Scientist: The patch of desulfoferrodoxin that this nanobody covers is mostly strands and loops, with a short helical stretch at one side. Greasy side chains sit there among both acidic and basic ones. These are the sequences, each numbered sequentially from its first residue.
Target, desulfoferrodoxin: MPNQLEVYKCTHCGNIVEVLHGGGASLVCCGENMKLMKEGSTDGAMEKHVPVIEKIDGGYKVSVGSVAHPMDENHYIQWIELLAGDQSLTCFLKPGDKPEAVFKTDAEKVTAREYCNLHGHWKAEN
Starting nanobody: QVQLVETGGGLVQAGGSLRLSCAASGNIDRIDYMGWYRQAPGKQRELVAAINSRGNTVYADSVQGRFTISRDNAKNAVYLQMNSLTPEDTAVYFCNANIIERDEEDTIHDYWGQGTQVTVSS

Computed backbone of the complex, before any changes:
Amino acid sequence: MPNQLEVYKCTHCGNIVEVLHGGGASLVCCGENMKLMKEGSTDGAMEKHVPVIEKIDGGYKVSVGSVAHPMDENHYIQWIELLAGDQSLTCFLKPGDKPEAVFKTDAEKVTAREYCNLHGHWKAEN
Amino acid sequence: QVQLVETGGGLVQAGGSLRLSCAASGNIDRIDYMGWYRQAPGKQRELVAAINSRGNTVYADSVQGRFTISRDNAKNAVYLQMNSLTPEDTAVYFCNANIIERDEEDTIHDYWGQGTQVTVSS
């Protein structure tokens, strides 16, 4: 059953969706149920995938990770997301970008998430 | 060489609390993540919680809201406060740390404690 903010991927075509509202039915793509990309569910290295949250003036800087993740054409961080109160703030990244993002918010408690095209979905909180 | 020493396990009734502690000692330049894994009989070892030197945390979904991880960087120690325990939390809990030793290399080594038994009775 899909829940808000869950990320699903089709293992056939590679479509990725984030759920804004769960309607109760399974998500189907290419004739099969989409795979829930649960945070921290792959065997990627924690030091390269768990986001690092740094408080800065007016917001946060999120880096992926404590050791910079590769940003190659076939292995890179596709986006970084900051969950801040009632907001989801997303920074989309491309190969060659630095694996980091800056977000403006007054929220004191945040969750950062990121998605690696090979090693899936990861998160951390401040 | 590096050692991780765990304390705080034991037997507790459902709904109760325990606090686990782990301290790292030895040839340590810096510690990236410290955390806790657990393994119940017949199951694979799973991450419970981890914390970096900035205080950023990650929790397994099954413990979110009930467990709190904290860290004392000066003591190279990590703590796990476990509240509202249920029989499903019964496992051997292992301290884990990603440690960079006092060589000039930035090589991260993965260290594990011997494990401490937590048993939650109904």
């Amino acid at each position: 059953m899909p829940n808000q903010l869950e990320v699903y991927k089709c293992t056939h075509c590679g479509n990725i969706v984030e759920v804004l509202h769960g309607g109760g039915a399974s998500l189907v793509c290419c004739g099969e149920n989409m795979k829930l990309m649960k945070e921290g569910s792959t065997d990627g290295a924690m030091e390269k995938h768990v986001p690092v949250i740094e408080k800065i003036d007016g917001g946060y800087k999120v880096s992926v990770g404590s050791v910079a993740h590769p940003m190659d054409e076939n292995h890179y961080i596709q986006w970084i997301e900051l969950l801040a109160g009632d907001q989801s703030l997303t920074c989309f990244l491309k190969p060659g970008d630095k694996p980091e993002a800056v977000f403006k918010t007054d929220a004191e408690k945040v969750t950062a998430r990121e998605y690696c095209n090979l090693h899936g979905h990861w998160k951390a909180e401040n | 060489q590096v050692q991780l020493v765990e304390t705080g396990g034991g037997l507790v009734q459902a709904g109760g609390s325990l606090r686990l502690s782990c301290a790292a000692s030895g040839n340590i330049d810096r510690i990236d993540y410290m955390g806790w894994y657990r393994q119940a009989p017949g199951k694979q070892r799973e991450l419970v919680a981890a914390i970096n030197s900035r205080g950023n945390t990650v929790y397994a979904d099954s413990v979110q809201g009930r467990f709190t991880i904290s860290r004392d960087n000066a003591k190279n120690a990590v703590y796990l406060q476990m509240n509202s325990l249920t029989p499903e939390d019964t496992a051997v809990y292992f301290c884990n740390a990603n440690i960079i030793e006092r060589d000039e290399e930035d090589t991260i080594h993965d260290y594990w404690g011997q494990g401490t038994q937590v048993t939650v009775s109904s």
Which contacts does the starting binder make?

Colleague: In CDR1, the binder's Asp32 hydrogen-bonds to the target's Ser66, and Tyr33 rests on Met46 and Val50. In CDR2, Arg54 forms a salt bridge with Glu54, Asn56 reaches the backbone of Ile53, and Thr57 pairs backbone to backbone with Glu125. Framework Asp61 sits between Lys38 and Lys123, while Ile108 in CDR3 covers Glu47 and Val67. Structures and outcomes alike are computed, not measured: the binding effects are plausible, but they remain predictions.

Scientist: The first round is D32M, in CDR1. Would this variant be preferred over the incumbent for engaging the target?

Colleague: No, the starting design is predicted to bind better, so it stays the incumbent. Asp32 holds a hydrogen bond to the target's Ser66. With Met32 the model finds no placement it trusts. A likely reason is that methionine's side chain is nonpolar and can't replace that bond.

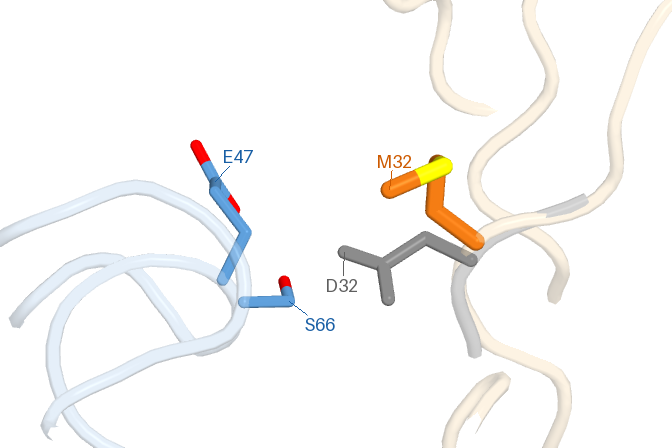
D32M, with the old side chain in gray, the new one in orange and the target's Glu47 and Ser66 in blue, the variant being laid onto the earlier design's pose. Dashes in these pictures mark polar contacts in a single prediction; a bond that most other predictions lack is treated as absent in the text.

Scientist: Next come four mutations together: D29F in CDR1, N52T in CDR2, and N98E and I108L in CDR3. Is binding lost with them?

Colleague: Yes, predicted binding declines, and the incumbent stands. Ile108 is the only one of the four with a firm hold, on the target's Glu47 and Val67. Asn52 just grazes Val52, and the other two have no lasting contact. The variant's pose is unreliable, so the contacts can't say which mutation does the harm. Glu98 does add a negative charge to a loop that lies near Glu47, which may not help.

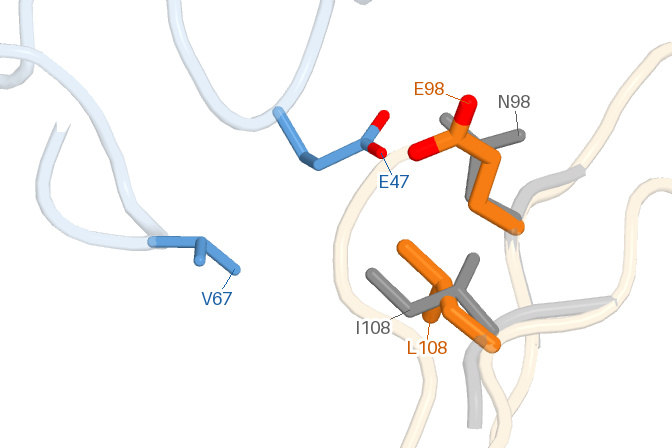
I108L and N98E near the target's Glu47 and Val67, with the variant laid onto the earlier design's pose.

Scientist: The next round is a single mutation in CDR2, R54A. Would it disrupt binding to the target?

Colleague: Yes, binding is predicted to weaken, and the incumbent is unchanged. Arg54 lies against the target's Glu54 and pairs with its opposite charge. Alanine has neither the charge nor the reach, which probably explains the loss. The model is no longer sure how the variant docks.

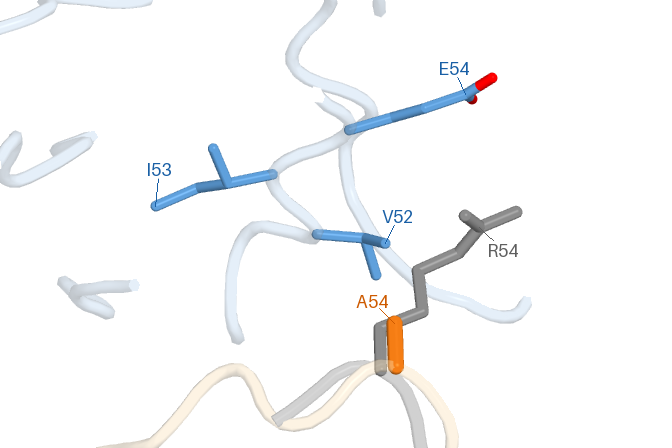
R54A beside the target's Val52, Ile53 and Glu54.

Scientist: Now D29F in CDR1 goes with N98G, R102Y and I108L in CDR3. True or false: this set would cost the binder some of its binding to the target.

Colleague: True, by prediction; binding drops and the incumbent holds. Again only Ile108 starts with a steady grip, on the target's Glu47 and Val67, and again the new pose can't be trusted. D29F and I108L have now appeared in two losing sets, but neither has been tried alone, so the blame stays shared.

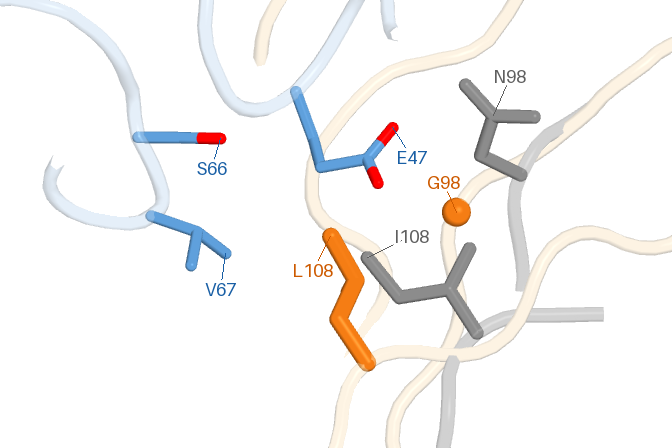
I108L and N98G near the target's Glu47, Ser66 and Val67.

Scientist: This round changes four CDR2 positions: A50L, R54S, G55E and Y59N. Harmful or helpful?

Colleague: Harmful, apparently: the prediction falls below the incumbent, which is kept. Arg54's salt bridge to the target's Glu54 is the main contact at stake, and serine carries no charge to rebuild it. That fits the R54A result. The other three residues make only glancing contacts, with Met46, Lys123, Glu125 and Asn126. Since no confident pose comes back, their shares can't be separated.

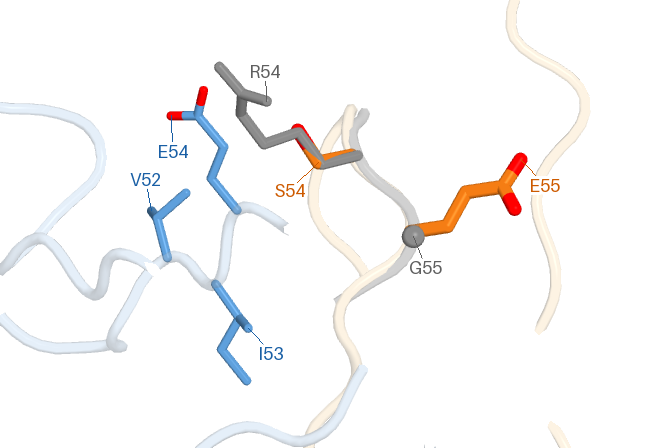
R54S and G55E near the target's Val52, Ile53 and Glu54, with the variant laid onto the earlier design's pose.

Scientist: Back to CDR1 with D32Y. Would this variant be chosen over the incumbent?

Colleague: No, the incumbent is still predicted to bind better. Asp32's bond to the target's Ser66 is at risk once more, and the model can't place Tyr32 with any certainty. Tyrosine is polar enough to hydrogen-bond, so lost polarity can't be the whole story. What methionine and tyrosine share is that both are larger than aspartate and uncharged, and this spot seems to suit a small acid.

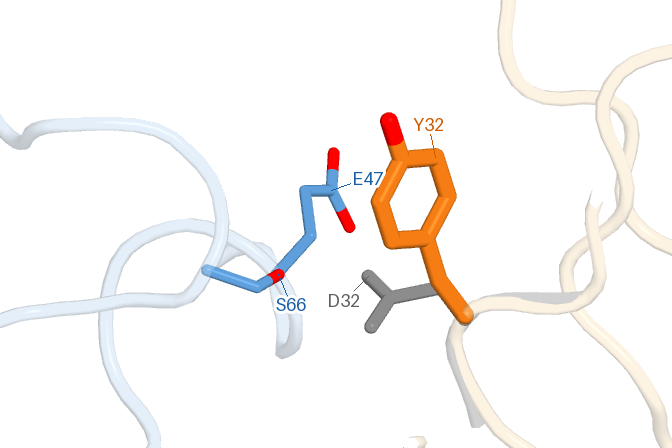
D32Y near the target's Glu47 and Ser66, with the variant laid onto the earlier design's pose.

Scientist: One position along, the mutation is Y33F. Is binding lost with it?

Colleague: No, it's gained, and by a large predicted margin. The Y33F design becomes the incumbent. Phe33 keeps Tyr33's place on the target's Met46 and Val50, and the binder's Val58 now also packs against Val50 and Ala124. The only atom removed is the hydroxyl oxygen, so the likely benefit is a ring with no polar group to bury against greasy neighbors.

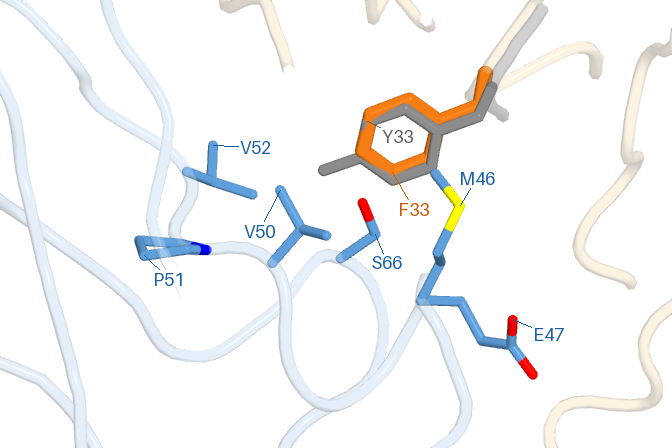
Y33F among the target's Met46, Glu47, Val50, Pro51, Val52 and Ser66.

Scientist: With Phe33 in place, the next mutation is R102K in CDR3. Would it disrupt binding?

Colleague: Yes, the prediction is worse, and the Y33F design remains the incumbent. In that design Arg102 hydrogen-bonds to the backbone of the target's Ser66, whereas Lys102 has no lasting contact. Both side chains are positive, so charge alone isn't enough. Arginine's larger hydrogen-bonding group may be what matters.

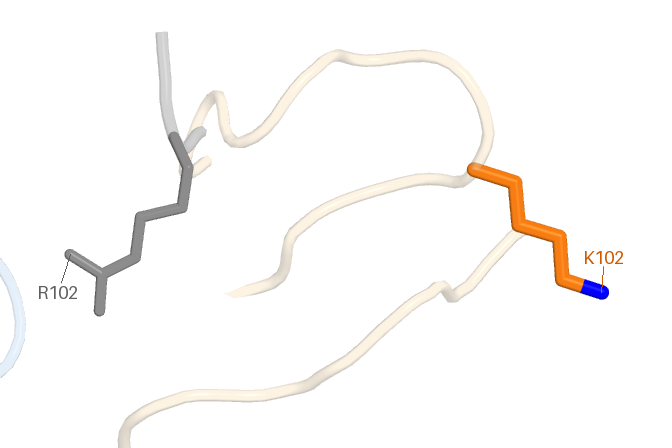
R102K, with the old binder laid onto the new pose and no target residue close enough to be drawn.

Scientist: Still in CDR3, the mutation is D106W. True or false: it would cost the binder some of its binding to the target.

Colleague: True, and the predicted cost is large. The incumbent stays. Asp106 packs against the target's Val67, and with Trp106 the model loses confidence in the whole pose. Tryptophan is far bulkier than aspartate, so crowding is a reasonable guess, though an unreliable pose can't confirm it.

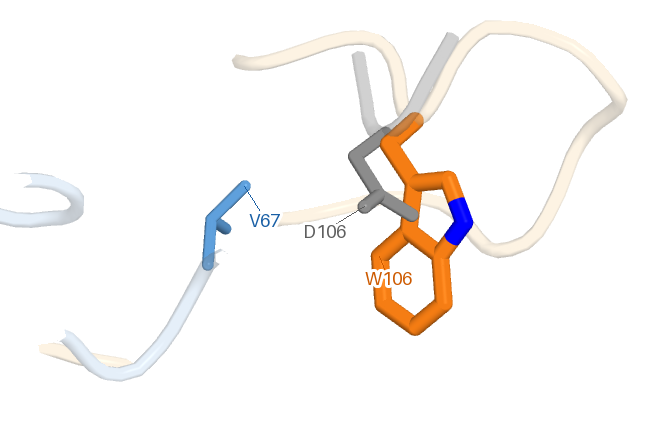
D106W beside the target's Val67.

Scientist: The next round returns to CDR2 with T57K. Is it harmful or helpful?

Colleague: Helpful, apparently: predicted binding improves, and the design with Phe33 and Lys57 is the new incumbent. The backbone pairing with the target's Glu125 survives, and the lysine side chain adds a hydrogen bond to the backbone of Asn126. Elsewhere, the binder's Tyr59 now packs on Glu125, and Asn98 bonds to Glu47. Lys57 does sit near Lys109, a like charge, but the longer reach seems to outweigh that.

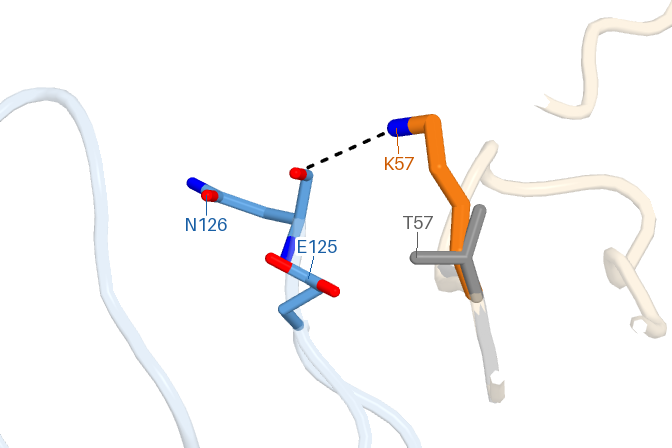
T57K beside the target's Glu125 and Asn126.

Scientist: Four mutations follow: N52D and K57T in CDR2, N98D and R102S in CDR3. Would this variant be preferred over the incumbent?

Colleague: No, the incumbent is predicted to bind far better. The set puts three working contacts at risk: Lys57 with the backbone of the target's Asn126, Asn98 with Glu47, and Arg102 with the backbone of Ser66. K57T also undoes the previous gain. Asp98 would bring a negative charge towards Glu47, a probable source of repulsion, but the pose is uncertain and the damage can't be divided up.

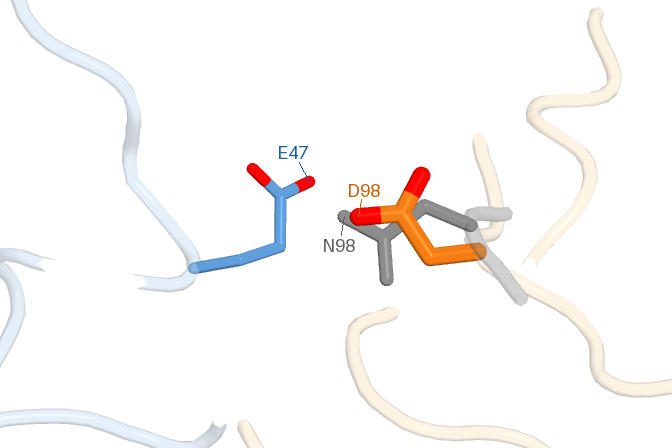
N98D near the target's Glu47, with the variant laid onto the earlier design's pose.

Scientist: N98D returns, this time paired with N52Y in CDR2. Is binding lost?

Colleague: Yes, a steep decline is predicted, and the incumbent holds. Asn98 both bonds to and packs on the target's Glu47, while Asn52 only skims Val52. Placing one acid beside another is again the plausible fault. Still, Tyr52 is a big addition, and without a dependable pose its part stays open.

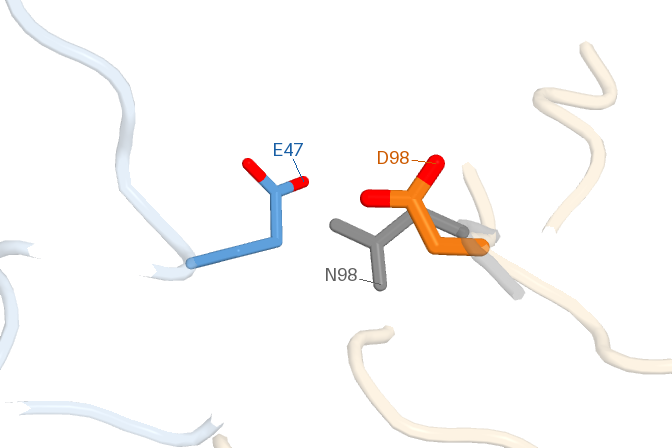
N98D near the target's Glu47, with the variant laid onto the earlier design's pose.

Scientist: Now G55T and V58T in CDR2 go with N98D and D110P in CDR3. Would they disrupt binding to the target?

Colleague: Yes, severely, according to the prediction, so the incumbent is kept. Val58 packs on the target's Val50 and Ala124, and threonine is a more polar fit for that greasy spot. Asn98 gives up its amide near Glu47. D110P removes a negative charge close to Glu47, yet any relief doesn't rescue the set. The pose is unclear, so no single mutation can be held responsible.

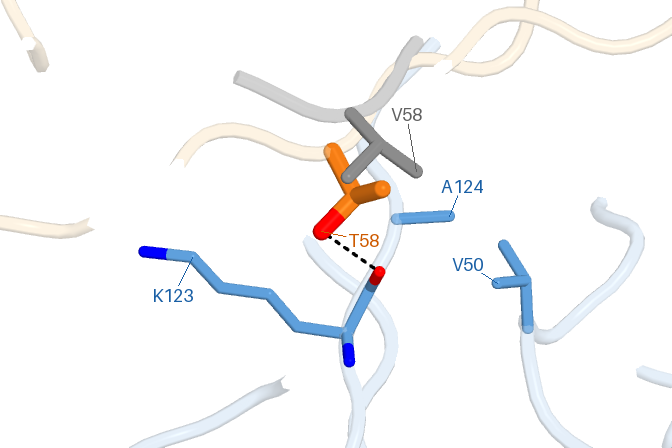
V58T near the target's Val50, Lys123 and Ala124.

Scientist: The same CDR2 position is changed alone in this round, with V58Y. True or false: it would cost the binder some of its binding.

Colleague: True, binding is predicted to drop, and the incumbent remains. This time the variant has a readable pose. Tyr58 leaves the target's Val50 and Ala124 and packs on Gly40 instead, and Asn98 loses its contacts with Glu47. Tyrosine is probably too large for the place valine fills.

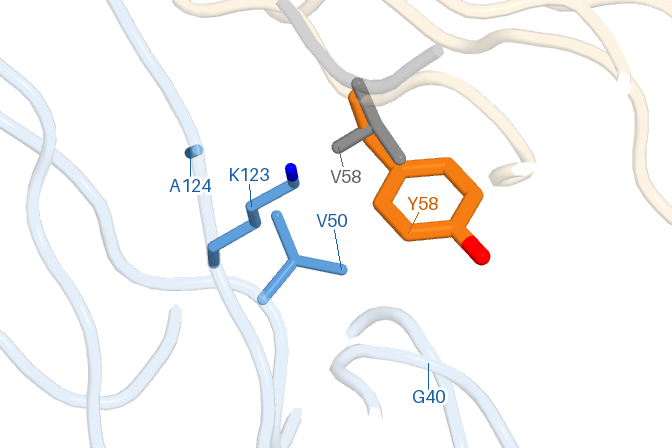
V58Y near the target's Gly40, Val50, Lys123 and Ala124.

Scientist: Another single mutation in CDR2 is N52W. Harmful or helpful?

Colleague: Harmful, apparently, and by a wide predicted margin; the incumbent stays. Trp52 does gain contact, packing on the target's Met46 and Val50. But Phe33 loses Val50, Arg54 no longer packs on Glu54, and Asn56 swaps the backbone of Ile53 for that of Pro51. The large ring seems to take space that its neighbors were using.

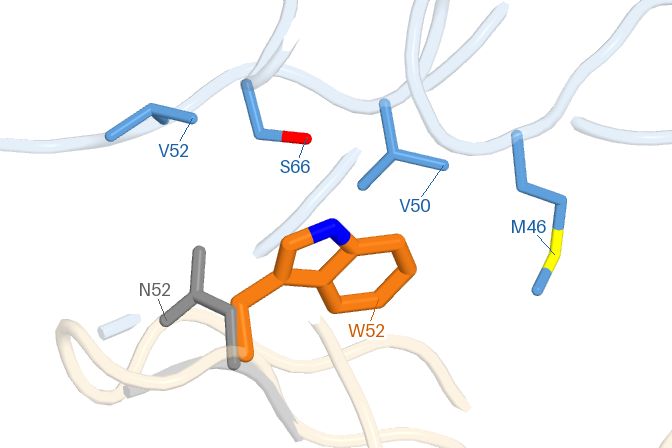
N52W near the target's Met46, Val50, Val52 and Ser66.

Scientist: The next pair is R54K in CDR2 and I108A in CDR3. Would this variant be preferred over the incumbent?

Colleague: Yes, it's predicted to bind better, and it becomes the incumbent. Lys54 keeps the salt bridge to the target's Glu54 and also packs on Val52. Ala108 still touches Glu47 despite its smaller size, though Asn98 no longer packs there. Keeping the positive charge at 54 probably matters, given what alanine and serine did, but the two mutations came together and the gain can't be split.

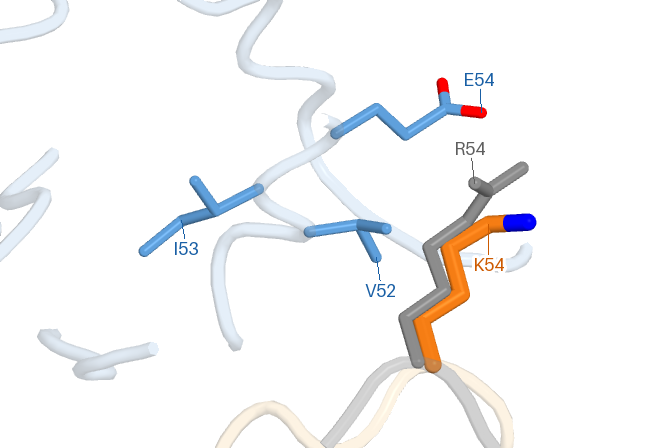
R54K beside the target's Val52, Ile53 and Glu54.

Scientist: Four mutations sit on top of that: A50V and G55P in CDR2, N98Q and I99V in CDR3. Is binding lost?

Colleague: No, it's gained, by prediction, and this design takes over as the incumbent. The clearest change is at 98, where asparagine only brushes the target's Glu47 and glutamine hydrogen-bonds to it, perhaps because it is longer and still uncharged. Asn56 also packs on Val52, while the binder's Leu47 lets go of Met46. Contacts at 50, 55 and 99 hardly differ, so whether those mutations help is unknown.

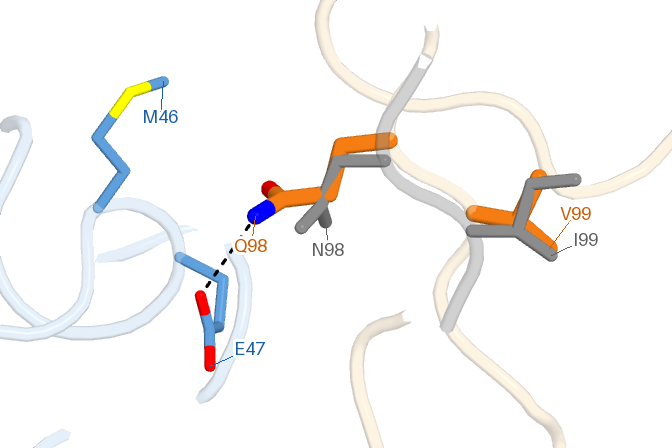
N98Q and I99V near the target's Met46 and Glu47.

Scientist: So which design is the overall best?

Colleague: This last one, predicted to be far better than the starting nanobody, with an interface modelled confidently. It carries Y33F, T57K, R54K, I108A, A50V, G55P, N98Q and I99V.
Final nanobody: QVQLVETGGGLVQAGGSLRLSCAASGNIDRIDFMGWYRQAPGKQRELVAVINSKPNKVYADSVQGRFTISRDNAKNAVYLQMNSLTPEDTAVYFCNAQVIERDEEDTAHDYWGQGTQVTVSS

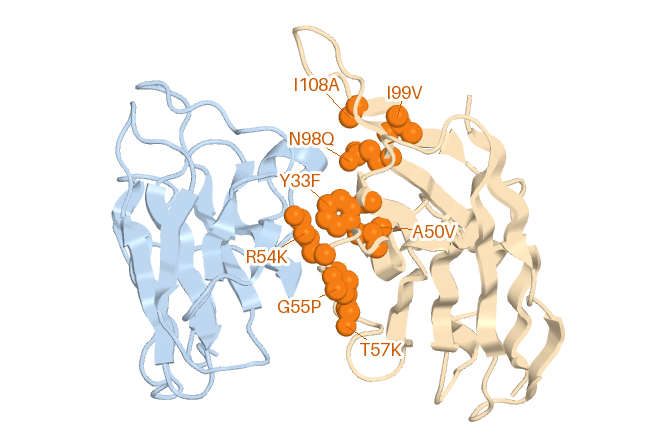
The whole final complex, with the target in pale blue, the binder in pale orange and the side chains that differ from the start as orange spheres.

Scientist: What does this target want from a binder?

Colleague: The predictions favor matching each side chain to its own small neighborhood. At 33, use an aromatic ring without a hydroxyl, against the target's Met46 and Val50. At 58, keep a compact greasy residue for Val50 and Ala124; tyrosine fails there alone, and threonine fails within a set. At 32, keep the small acid that bonds to Ser66.

The charges matter too. A positive residue at 54 suits the strand around Val52 and Glu54, and lysine at 57 adds reach along the edge at Glu125 and Asn126. Asp61 remains paired with Lys38. Near Glu47, position 98 seems to want an uncharged amide: every set with an acid there loses, though N98D and N98E are never tested alone.

Scientist: And what should be avoided?

Colleague: Bulk where space is short. Tryptophan at 52 or 106 is predicted to be very costly, even when it finds new contacts, as it does at 52. Position 108 tolerates alanine, at least alongside R54K, so a large side chain isn't essential there. Arg102 is worth keeping, since lysine does worse, but its bond to Ser66 isn't among the final design's main contacts, so that advice is weaker. The roles of 50, 55 and 99 stay open until each is tried alone.